The starting design was a 119-residue nanobody (VHH) modelled against a Gp15 family bacteriophage protein from Mycoplasmopsis, possibly a single domain of it.

Target sequence: MPLLIDYIQDLDLIVSAFKAQYNISPDMILKLKGKEFIAYLSALSDDTLLSKVITARSLDDSQLSDGYKELKKRFKLNLRANENSASSALVSFAKAMGRKGL

Starting nanobody: QVQLVESGGGLVQAGGTLKLSCAASGSISSFATLAWYRQAPGKQRELVASILGGSDINYADSVKGRFTISKDNAENTLYLRMNSLKPEDTAVYYCKASTIIGFRANDYWGQGTQVTVSS

Here is the predicted structure of the unmutated complex.
């Protein structure tokens, strides 16, 4: 069962979802414990763009509406990204934010 | 482990109506996707209708305007109301549900229910 999220590639989606649902800024995300980060991430609403992208990645194109196909295409996961597993999710996210100067 | 059990299939004349049900053993509100598929003899299984992300409803072109997918979270049941049935709708209809746990997908399928539409 492949991992459907990449904490580096999906940085912008994660930041947007946390702001929209929790009103948490990127600086505040970095203050979370790793377990808290995963808990908040796992509790994101189906309405967030990140959740829709994850759903699109989980299905074959034959199962997707045109809108979901476009999301899957636009946010296609790289295989390299799956090697940065959830065991260091917050560390990977923080590294991506450092690269963006956030 | 989620179990899905379809019911409501049967024999119906063309132009008729059937309502399929898919009862889930777990909470239906926790599924990322819910769908109905069908498979006619000698053909590949095909999507009929789906609910993605709890609210994005999609239909195969062949059933648009005739079929309605819905769910009842309180009853943990997925439905397919089929109106204006045609002989071409004859198939085994399958319920599918998917969960996303730890950002990994798990798929569950029902055993299927036969729908036969006579001319």
């Amino acid at each position: 069962m492949p991992l459907l999220i990449d904490y580096i590639q999906d940085l912008d989606l994660i930041v947007s979802a946390f702001k929209a649902q929790y009103n948490i800024s990127p600086d505040m995300i970095l203050k979370l414990k790793g377990k808290e980060f995963i808990a908040y991430l796992s509790a994101l609403s189906d309405d967030t763009l990140l959740s829709k992208v994850i759903t699109a990645r989980s299905l074959d194109d034959s199962q997707l509406s045109d809108g979901y196909k476009e999301l899957k295409k636009r946010f296609k996961l790289n295989l390299r990204a799956n090697e940065n597993s959830a065991s260091s999710a917050l560390v990977s996210f923080a590294k991506a934010m450092g690269r963006k100067g956030l | 482990q989620v179990q899905l059990v379809e019911s409501g299939g049967g024999l119906v004349q063309a132009g008729g109506t059937l309502k399929l049900s898919c009862a889930a053993s777990g909470s239906i509100s926790s599924f990322a996707t819910l769908a109905w598929y069908r498979q006619a003899p000698g053909k590949q299984r095909e999507l009929v209708a789906s609910i993605l992300g709890g609210s994005d409803i999609n239909y195969a072109d062949s059933v648009k305007g005739r079929f309605t997918i819905s769910k009842d979270n309180a009853e943990n049941t997925l439905y397919l109301r089929m109106n204006s049935l045609k002989p071409e709708d004859t198939a085994v209809y399958y319920c599918k549900a998917s969960t996303i746990i730890g950002f990994r997908a798990n798929d569950y399928w029902g055993q299927g229910t036969q729908v036969t539409v006579s001319s």

All structures and effects reported here were computed by prediction, not measured. Residues are numbered sequentially along each chain, not by an antibody scheme.

The nanobody's CDR3 lay against the target's N-terminal loop and nearby helices. Its Phe103 made a backbone-to-backbone hydrogen bond with target Leu4 and packed on Ile5, Leu41 and Ile54, with binder Ile100 and Arg104 alongside. CDR1, CDR2 and the framework residues Tyr37 and Leu47 covered a second patch, from target Leu59 to Tyr68. Each variant was made from and compared with the best design to that point, called the baseline.

## Variant 1: Thr33Ser

The predicted effect of Thr33Ser on binding was an improvement. This CDR1 residue still packed on target Leu59 without its methyl group, and binder Ile100 gained contact with target Ser58. The smaller side chain may have let the surfaces settle closer. Ser33 was carried forward.

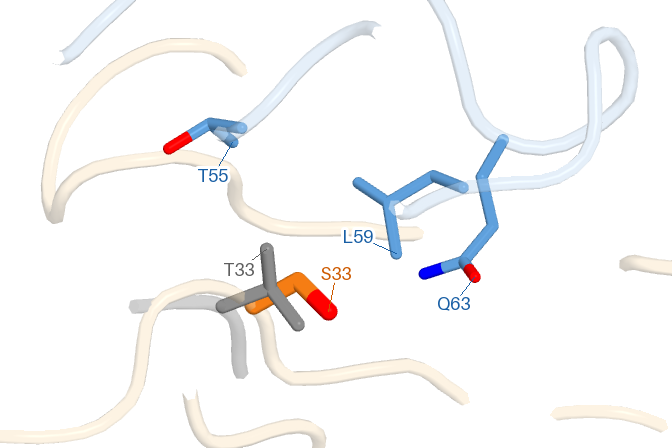
Thr33Ser near target Thr55, Leu59 and Gln63, with the old side chain gray, the new one orange and target residues blue. In every panel, a dashed line is a polar contact in that particular model; the discussion ignores those that don't recur across predictions.

## Variant 2: Asp56Ile/Arg104Thr

Asp56Ile/Arg104Thr was predicted to lower affinity sharply. In the baseline, CDR2 Asp56 hydrogen-bonded to target Ser65 and packed on Tyr68, while CDR3 Arg104 bonded to the backbone of target Met1 and lay against Met1 and Leu3. Isoleucine has no polar side-chain group and threonine lacks arginine's reach, so either could have contributed. The variant could not be placed reliably on the target.

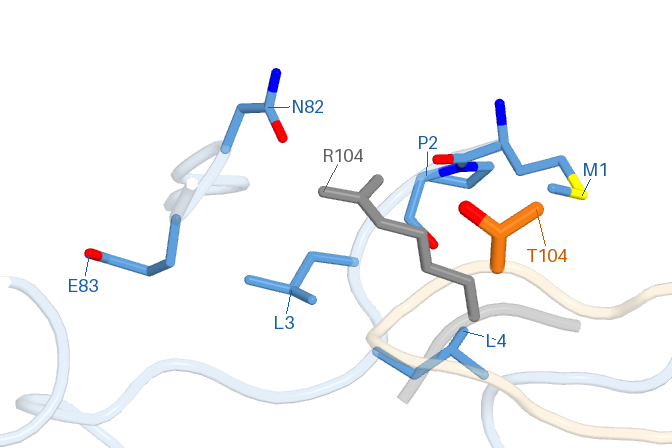
Arg104Thr, overlaid on the earlier design's pose, near target Met1, Leu3 and Glu83.

## Variant 3: Ala32Val/Ile57Thr

With Ala32Val/Ile57Thr, the modelled hold on the target was firmer. In CDR1, Ala32 had only grazed target Thr55, whereas the larger valine packed against it. Position 57 in CDR2 made no steady contact as either residue. Binder Ser33 gained a hydrogen bond to target Gln63 as Tyr37 lost one. Better filling beside Thr55 is a plausible cause, although neither replacement was tested alone. Both entered the baseline.

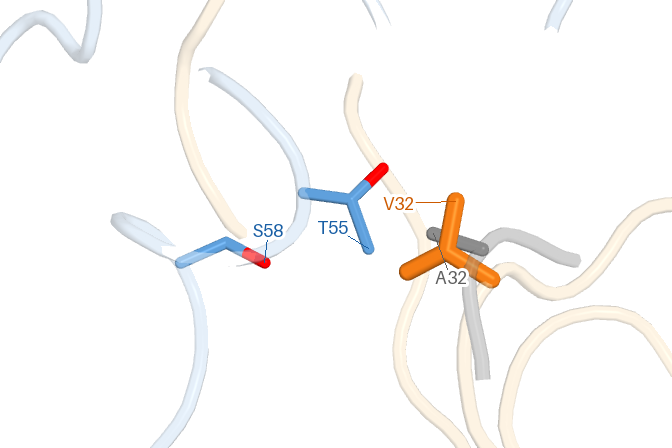
Ala32Val beside target Thr55 and Ser58.

## Variant 4: Ser50Ile/Asn58Trp

The computed effect of Ser50Ile/Asn58Trp was a large reduction in binding. These CDR2 residues had hydrogen-bonded to the target's backbone, Ser50 at Gln63 and Asn58 at Ser62. No dependable binding geometry emerged for the variant. Bulkier, more hydrophobic side chains probably fitted poorly against this exposed backbone, but their separate effects were unresolved.

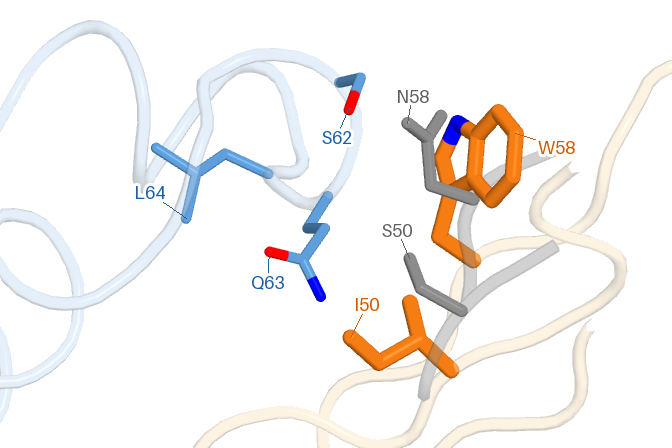
Ser50Ile/Asn58Trp next to target Ser62, Gln63 and Leu64.

## Variant 5: Asn58Asp/Ile100Val

Asn58Asp/Ile100Val was predicted to be strongly affinity-lowering. Aspartate lacks asparagine's hydrogen-bond donor, and binder residue 58 lost its bond to the Ser62 backbone along with all steady target contact. In CDR3, the shorter Val100 kept target Leu4 and Ile54 but no longer reached Ser58. Binder Leu47 and Ser50 also lost contacts around target Ser62 and Gln63, so both patches may have suffered.

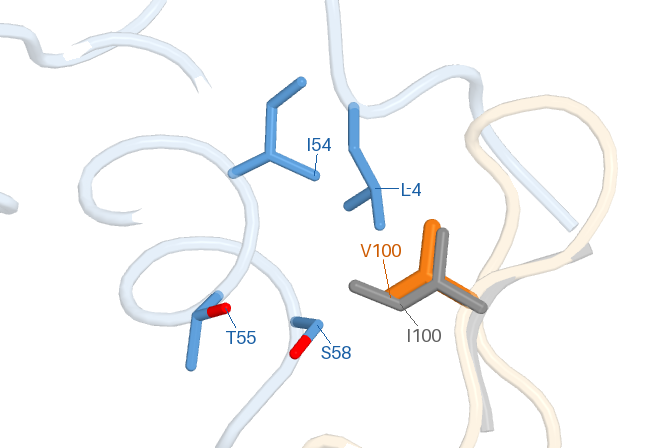
Ile100Val among target Leu4, Ile54 and Ser58.

## Variant 6: Phe31Ile/Leu52Ile

Phe31Ile/Leu52Ile tightened the predicted hold on the target. Position 31 in CDR1 had no stable contact before or after. In CDR2, Leu52 had packed on target Leu59 and Tyr68, and isoleucine added Leu64. Binder Asn58 gained packing on target Ser65, and Lys96 formed a salt bridge with target Asp60 and packed on Gln63. Branching nearer the backbone at 52 may have improved the seating, though a contribution from Ile31 cannot be excluded. Both replacements were kept.

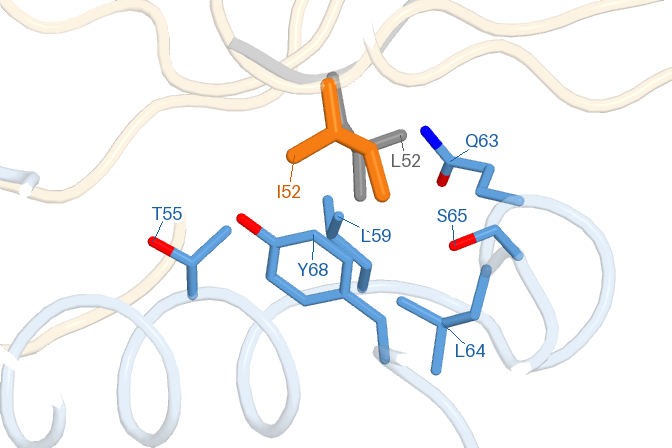
Leu52Ile against target Leu59, Leu64 and Tyr68.

## Variant 7: Asn58His

The modelled effect of Asn58His was neutral, and the baseline stood. Histidine preserved packing on target Leu64 and Ser65 but gave up asparagine's hydrogen bonds to the Ser62 and Leu64 backbone. Binder Tyr37 gained a bond to target Ser62, while Ser98 lost one to Gln63. Asparagine's bonds thus appeared dispensable when a polar side chain stayed in contact.

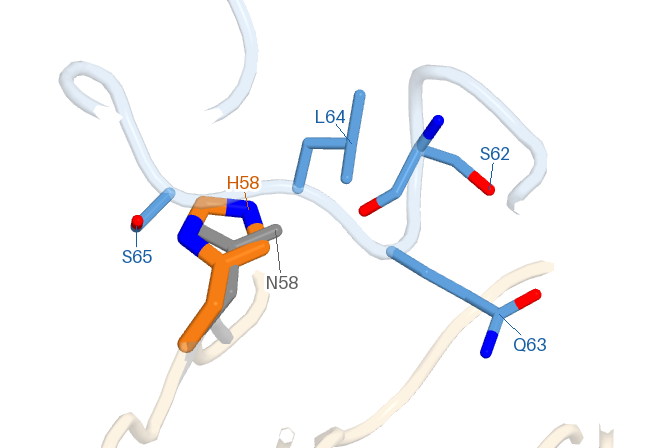
Asn58His near target Ser62, Leu64 and Ser65.

## Variant 8: Phe103Met

Phe103Met was predicted to preserve affinity and was not adopted. Methionine reproduced both the backbone hydrogen bond with target Leu4 and the packing on Ile5, Leu41 and Ile54. A long, flexible hydrophobic side chain apparently served this CDR3 position about as well as an aromatic ring.

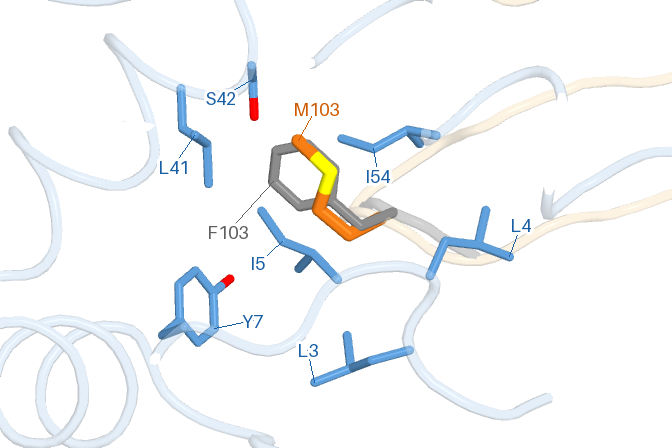
Phe103Met among target Leu4, Ile5, Leu41 and Ile54.

## Variant 9: Ser50Lys/Arg104Gly

The computed hold of Ser50Lys/Arg104Gly was far looser, and its position on the target was uncertain. Lysine put a long, charged chain where Ser50 had fitted against target Gln63. Glycine removed the side chain that had reached the backbone of target Met1 and packed on Leu3. Either change could account for the decline.

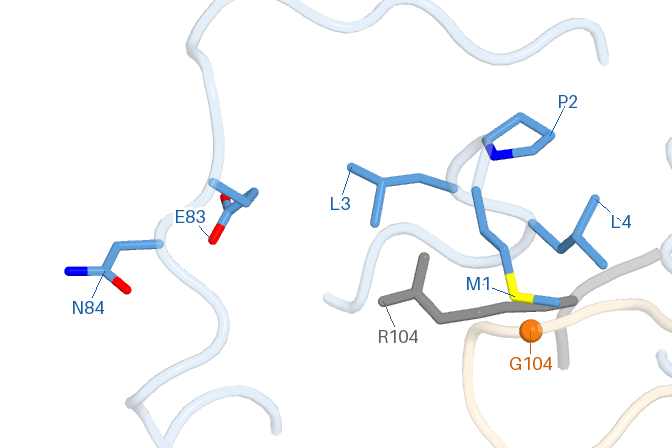
Arg104Gly near target Met1, Leu3 and Glu83.

## Variant 10: Val32His/Ile52Ser

The predicted effect of Val32His/Ile52Ser was a reduction in binding. His32 only brushed target Asp46 and Thr55, where valine had packed on Thr55. Ser52 retained only glancing contacts in place of isoleucine's packing on target Leu59, Leu64 and Tyr68. The salt bridge from binder Lys96 to target Asp60 also disappeared. Lost nonpolar packing at one or both positions is the likely explanation.

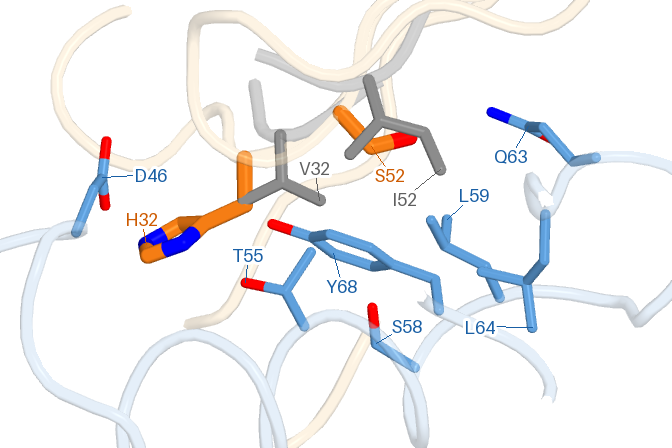
Val32His/Ile52Ser near target Asp46, Thr55, Leu59 and Tyr68.

## Variant 11: Ile100Met/Phe103Met

Ile100Met/Phe103Met was computed to lower affinity greatly. Met103 again kept phenylalanine's contacts. Met100 packed on target Leu4 and Ile54 but not Ser58, and binder Ser98 lost its bond to target Gln63. Because Phe103Met alone was neutral, the result implicated Ile100Met, by itself or in combination. Isoleucine's branched shape may matter here, since the modest contact changes hardly explain so large a drop.

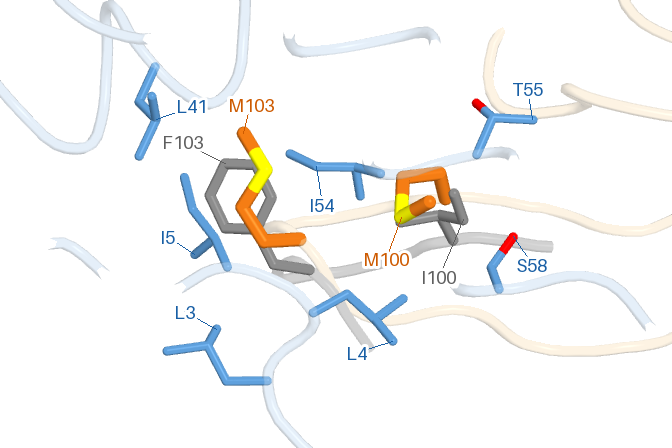
Ile100Met/Phe103Met near target Leu4, Ile5, Leu41, Ile54 and Ser58.

## Variant 12: Thr57Arg/Phe103Ile

Thr57Arg/Phe103Ile had a much looser predicted hold. Binder residue 57 barely met target Ser65 in either form. Ile103, however, kept only target Ile5, losing Leu41, Ile54 and the backbone bond with Leu4. Binder Lys96, Ser98 and Ala105 lost contacts too. Isoleucine probably lacked the reach of phenylalanine or methionine, although its effect was not separated from that of Arg57.

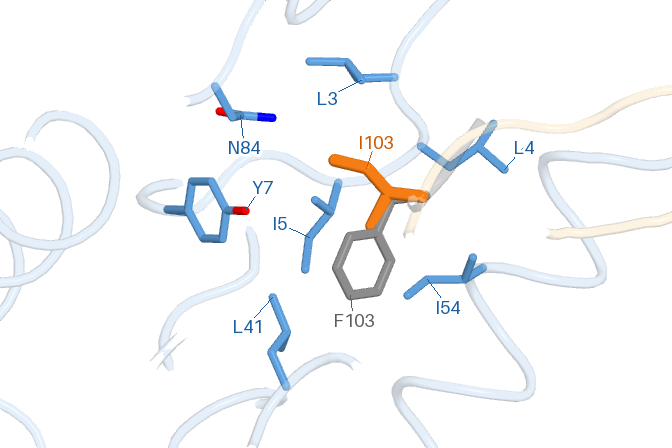
Phe103Ile near target Leu4, Ile5, Leu41 and Ile54.

## Variant 13: Ile52Val

The computed effect of Ile52Val was neutral, so Ile52 stayed. Valine packed on target Leu59 and Tyr68 but lost Leu64, while binder Lys96 and Ser98 each lost a contact with target Gln63. Reaching Leu64 therefore seemed unnecessary, making it an unlikely sole cause of the gain in variant 6.

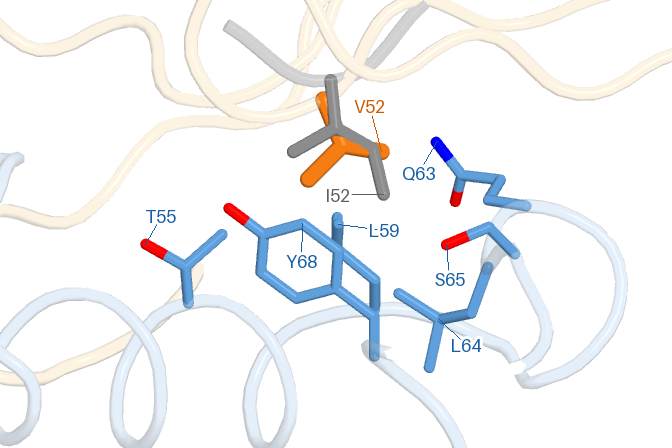
Ile52Val beside target Leu59, Leu64 and Tyr68.

## Variant 14: Ser50Arg

Ser50Arg was predicted to be affinity-lowering. Arginine still hydrogen-bonded to the backbone of target Gln63 but did not pack on that residue. Binder Leu47 lost target Ser62 and Gln63, and Ile52 lost Leu64, although Arg104 gained a bond to target Asn84. The large side chain probably pushed the surfaces apart locally, consistent with the paired results for Ile50 and Lys50.

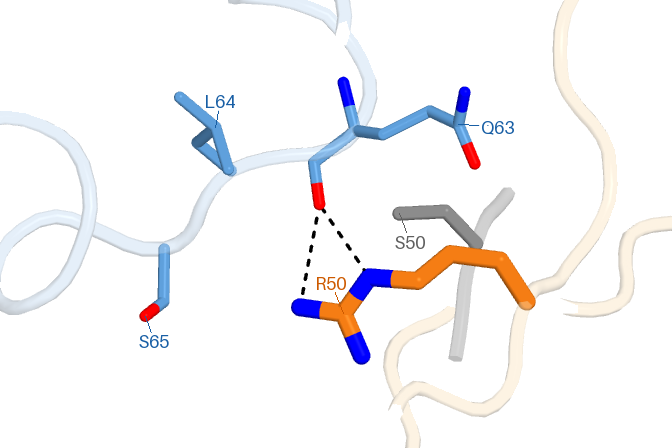
Ser50Arg next to target Gln63, Leu64 and Ser65.

## Variant 15: Ile52Thr

The modelled hold of Ile52Thr was neither firmer nor looser, leaving the baseline unchanged. Like valine, threonine packed on target Leu59 and Tyr68 without Leu64. Binder Leu47, Ser50 and Lys96 lost some packing around target Ser62 and Gln63, while Ala35 gained contact with Gln63. A branched shape seemed to matter more at 52 than strict hydrophobicity.

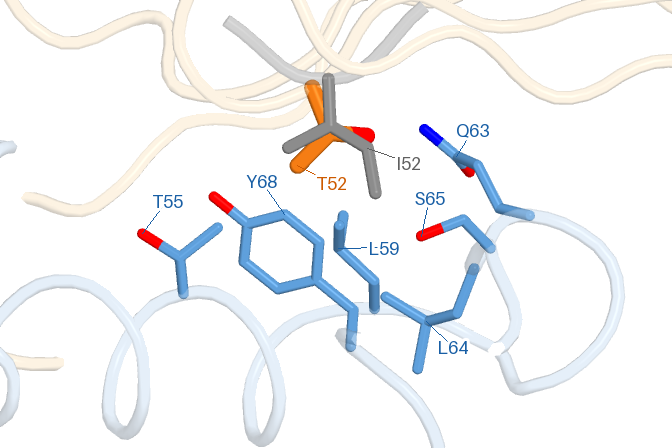
Ile52Thr beside target Leu59, Leu64 and Tyr68.

## Variant 16: Ile100Val/Gly102Pro

The predicted effect of Ile100Val/Gly102Pro was a reduction in binding. Val100 kept target Leu4 but lost Ile54 and Ser58. Pro102, like glycine, grazed target Leu3, and it also brushed Ser42. Binder Arg104 gained packing on target Met1, while Ser98 lost its bond to Gln63. Reduced filling at 100, a proline-constrained CDR3, or both could have been responsible.

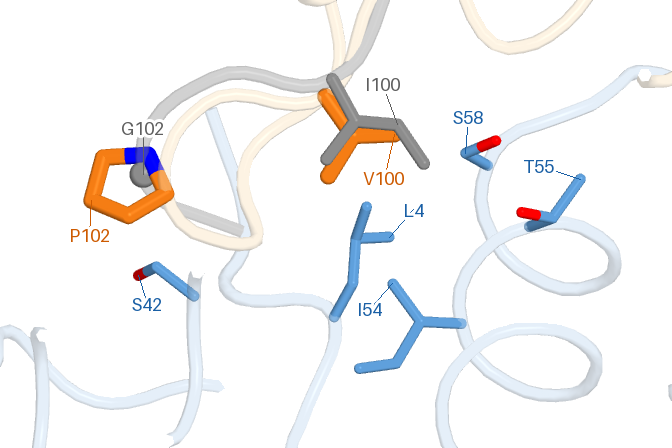
Ile100Val/Gly102Pro near target Leu4, Ser42, Ile54 and Ser58.

## Variant 17: Asp56Ser

Asp56Ser was computed to preserve affinity and did not displace the baseline. Serine maintained the hydrogen bond to target Ser65 but lost the packing on Tyr68. Neither that packing nor a negative charge appeared necessary at this CDR2 position.

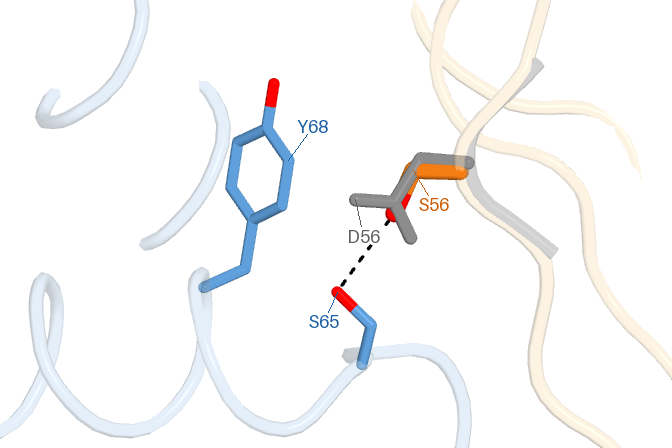
Asp56Ser near target Ser65 and Tyr68.

## Final design and target preferences

The best design was variant 6, which carried Phe31Ile/Ala32Val/Thr33Ser/Leu52Ile/Ile57Thr. It was predicted to bind far better than the starting design, with a confidently modelled interface.

Final nanobody: QVQLVESGGGLVQAGGTLKLSCAASGSISSIVSLAWYRQAPGKQRELVASIIGGSDTNYADSVKGRFTISKDNAENTLYLRMNSLKPEDTAVYYCKASTIIGFRANDYWGQGTQVTVSS

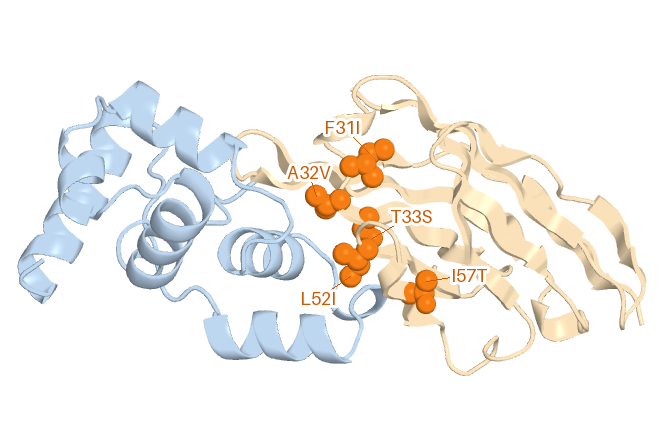
The final complex, with the target pale blue, the binder pale orange and side chains that differ from the start as orange spheres.

At the hydrophobic patch of target Leu4, Ile5, Leu41 and Ile54, the predictions favored isoleucine at binder position 100 and a long hydrophobic residue, phenylalanine or methionine, at 103, with its backbone bonded to Leu4. They also supported keeping Arg104 against the target's N-terminus, though it was only ever replaced in pairs.

From target Thr55 to Tyr68, the predictions favored compact binder side chains: valine at 32, serine at 33 and 50, and a branched isoleucine, valine or threonine at 52. Polar residues suited positions 56 (aspartate or serine) and 58 (asparagine or histidine). Target Gln63 was a hub, hydrogen-bonded by binder Ser33, Tyr37, Ser50, Lys96 and Ser98, with Lys96 also pairing with target Asp60.

The predictions argued most directly against bulk at binder position 50. On the weaker evidence of paired replacements, they also disfavored valine or methionine at 100, isoleucine at 103, aspartate or tryptophan at 58, and loss of packing at 32 and 52.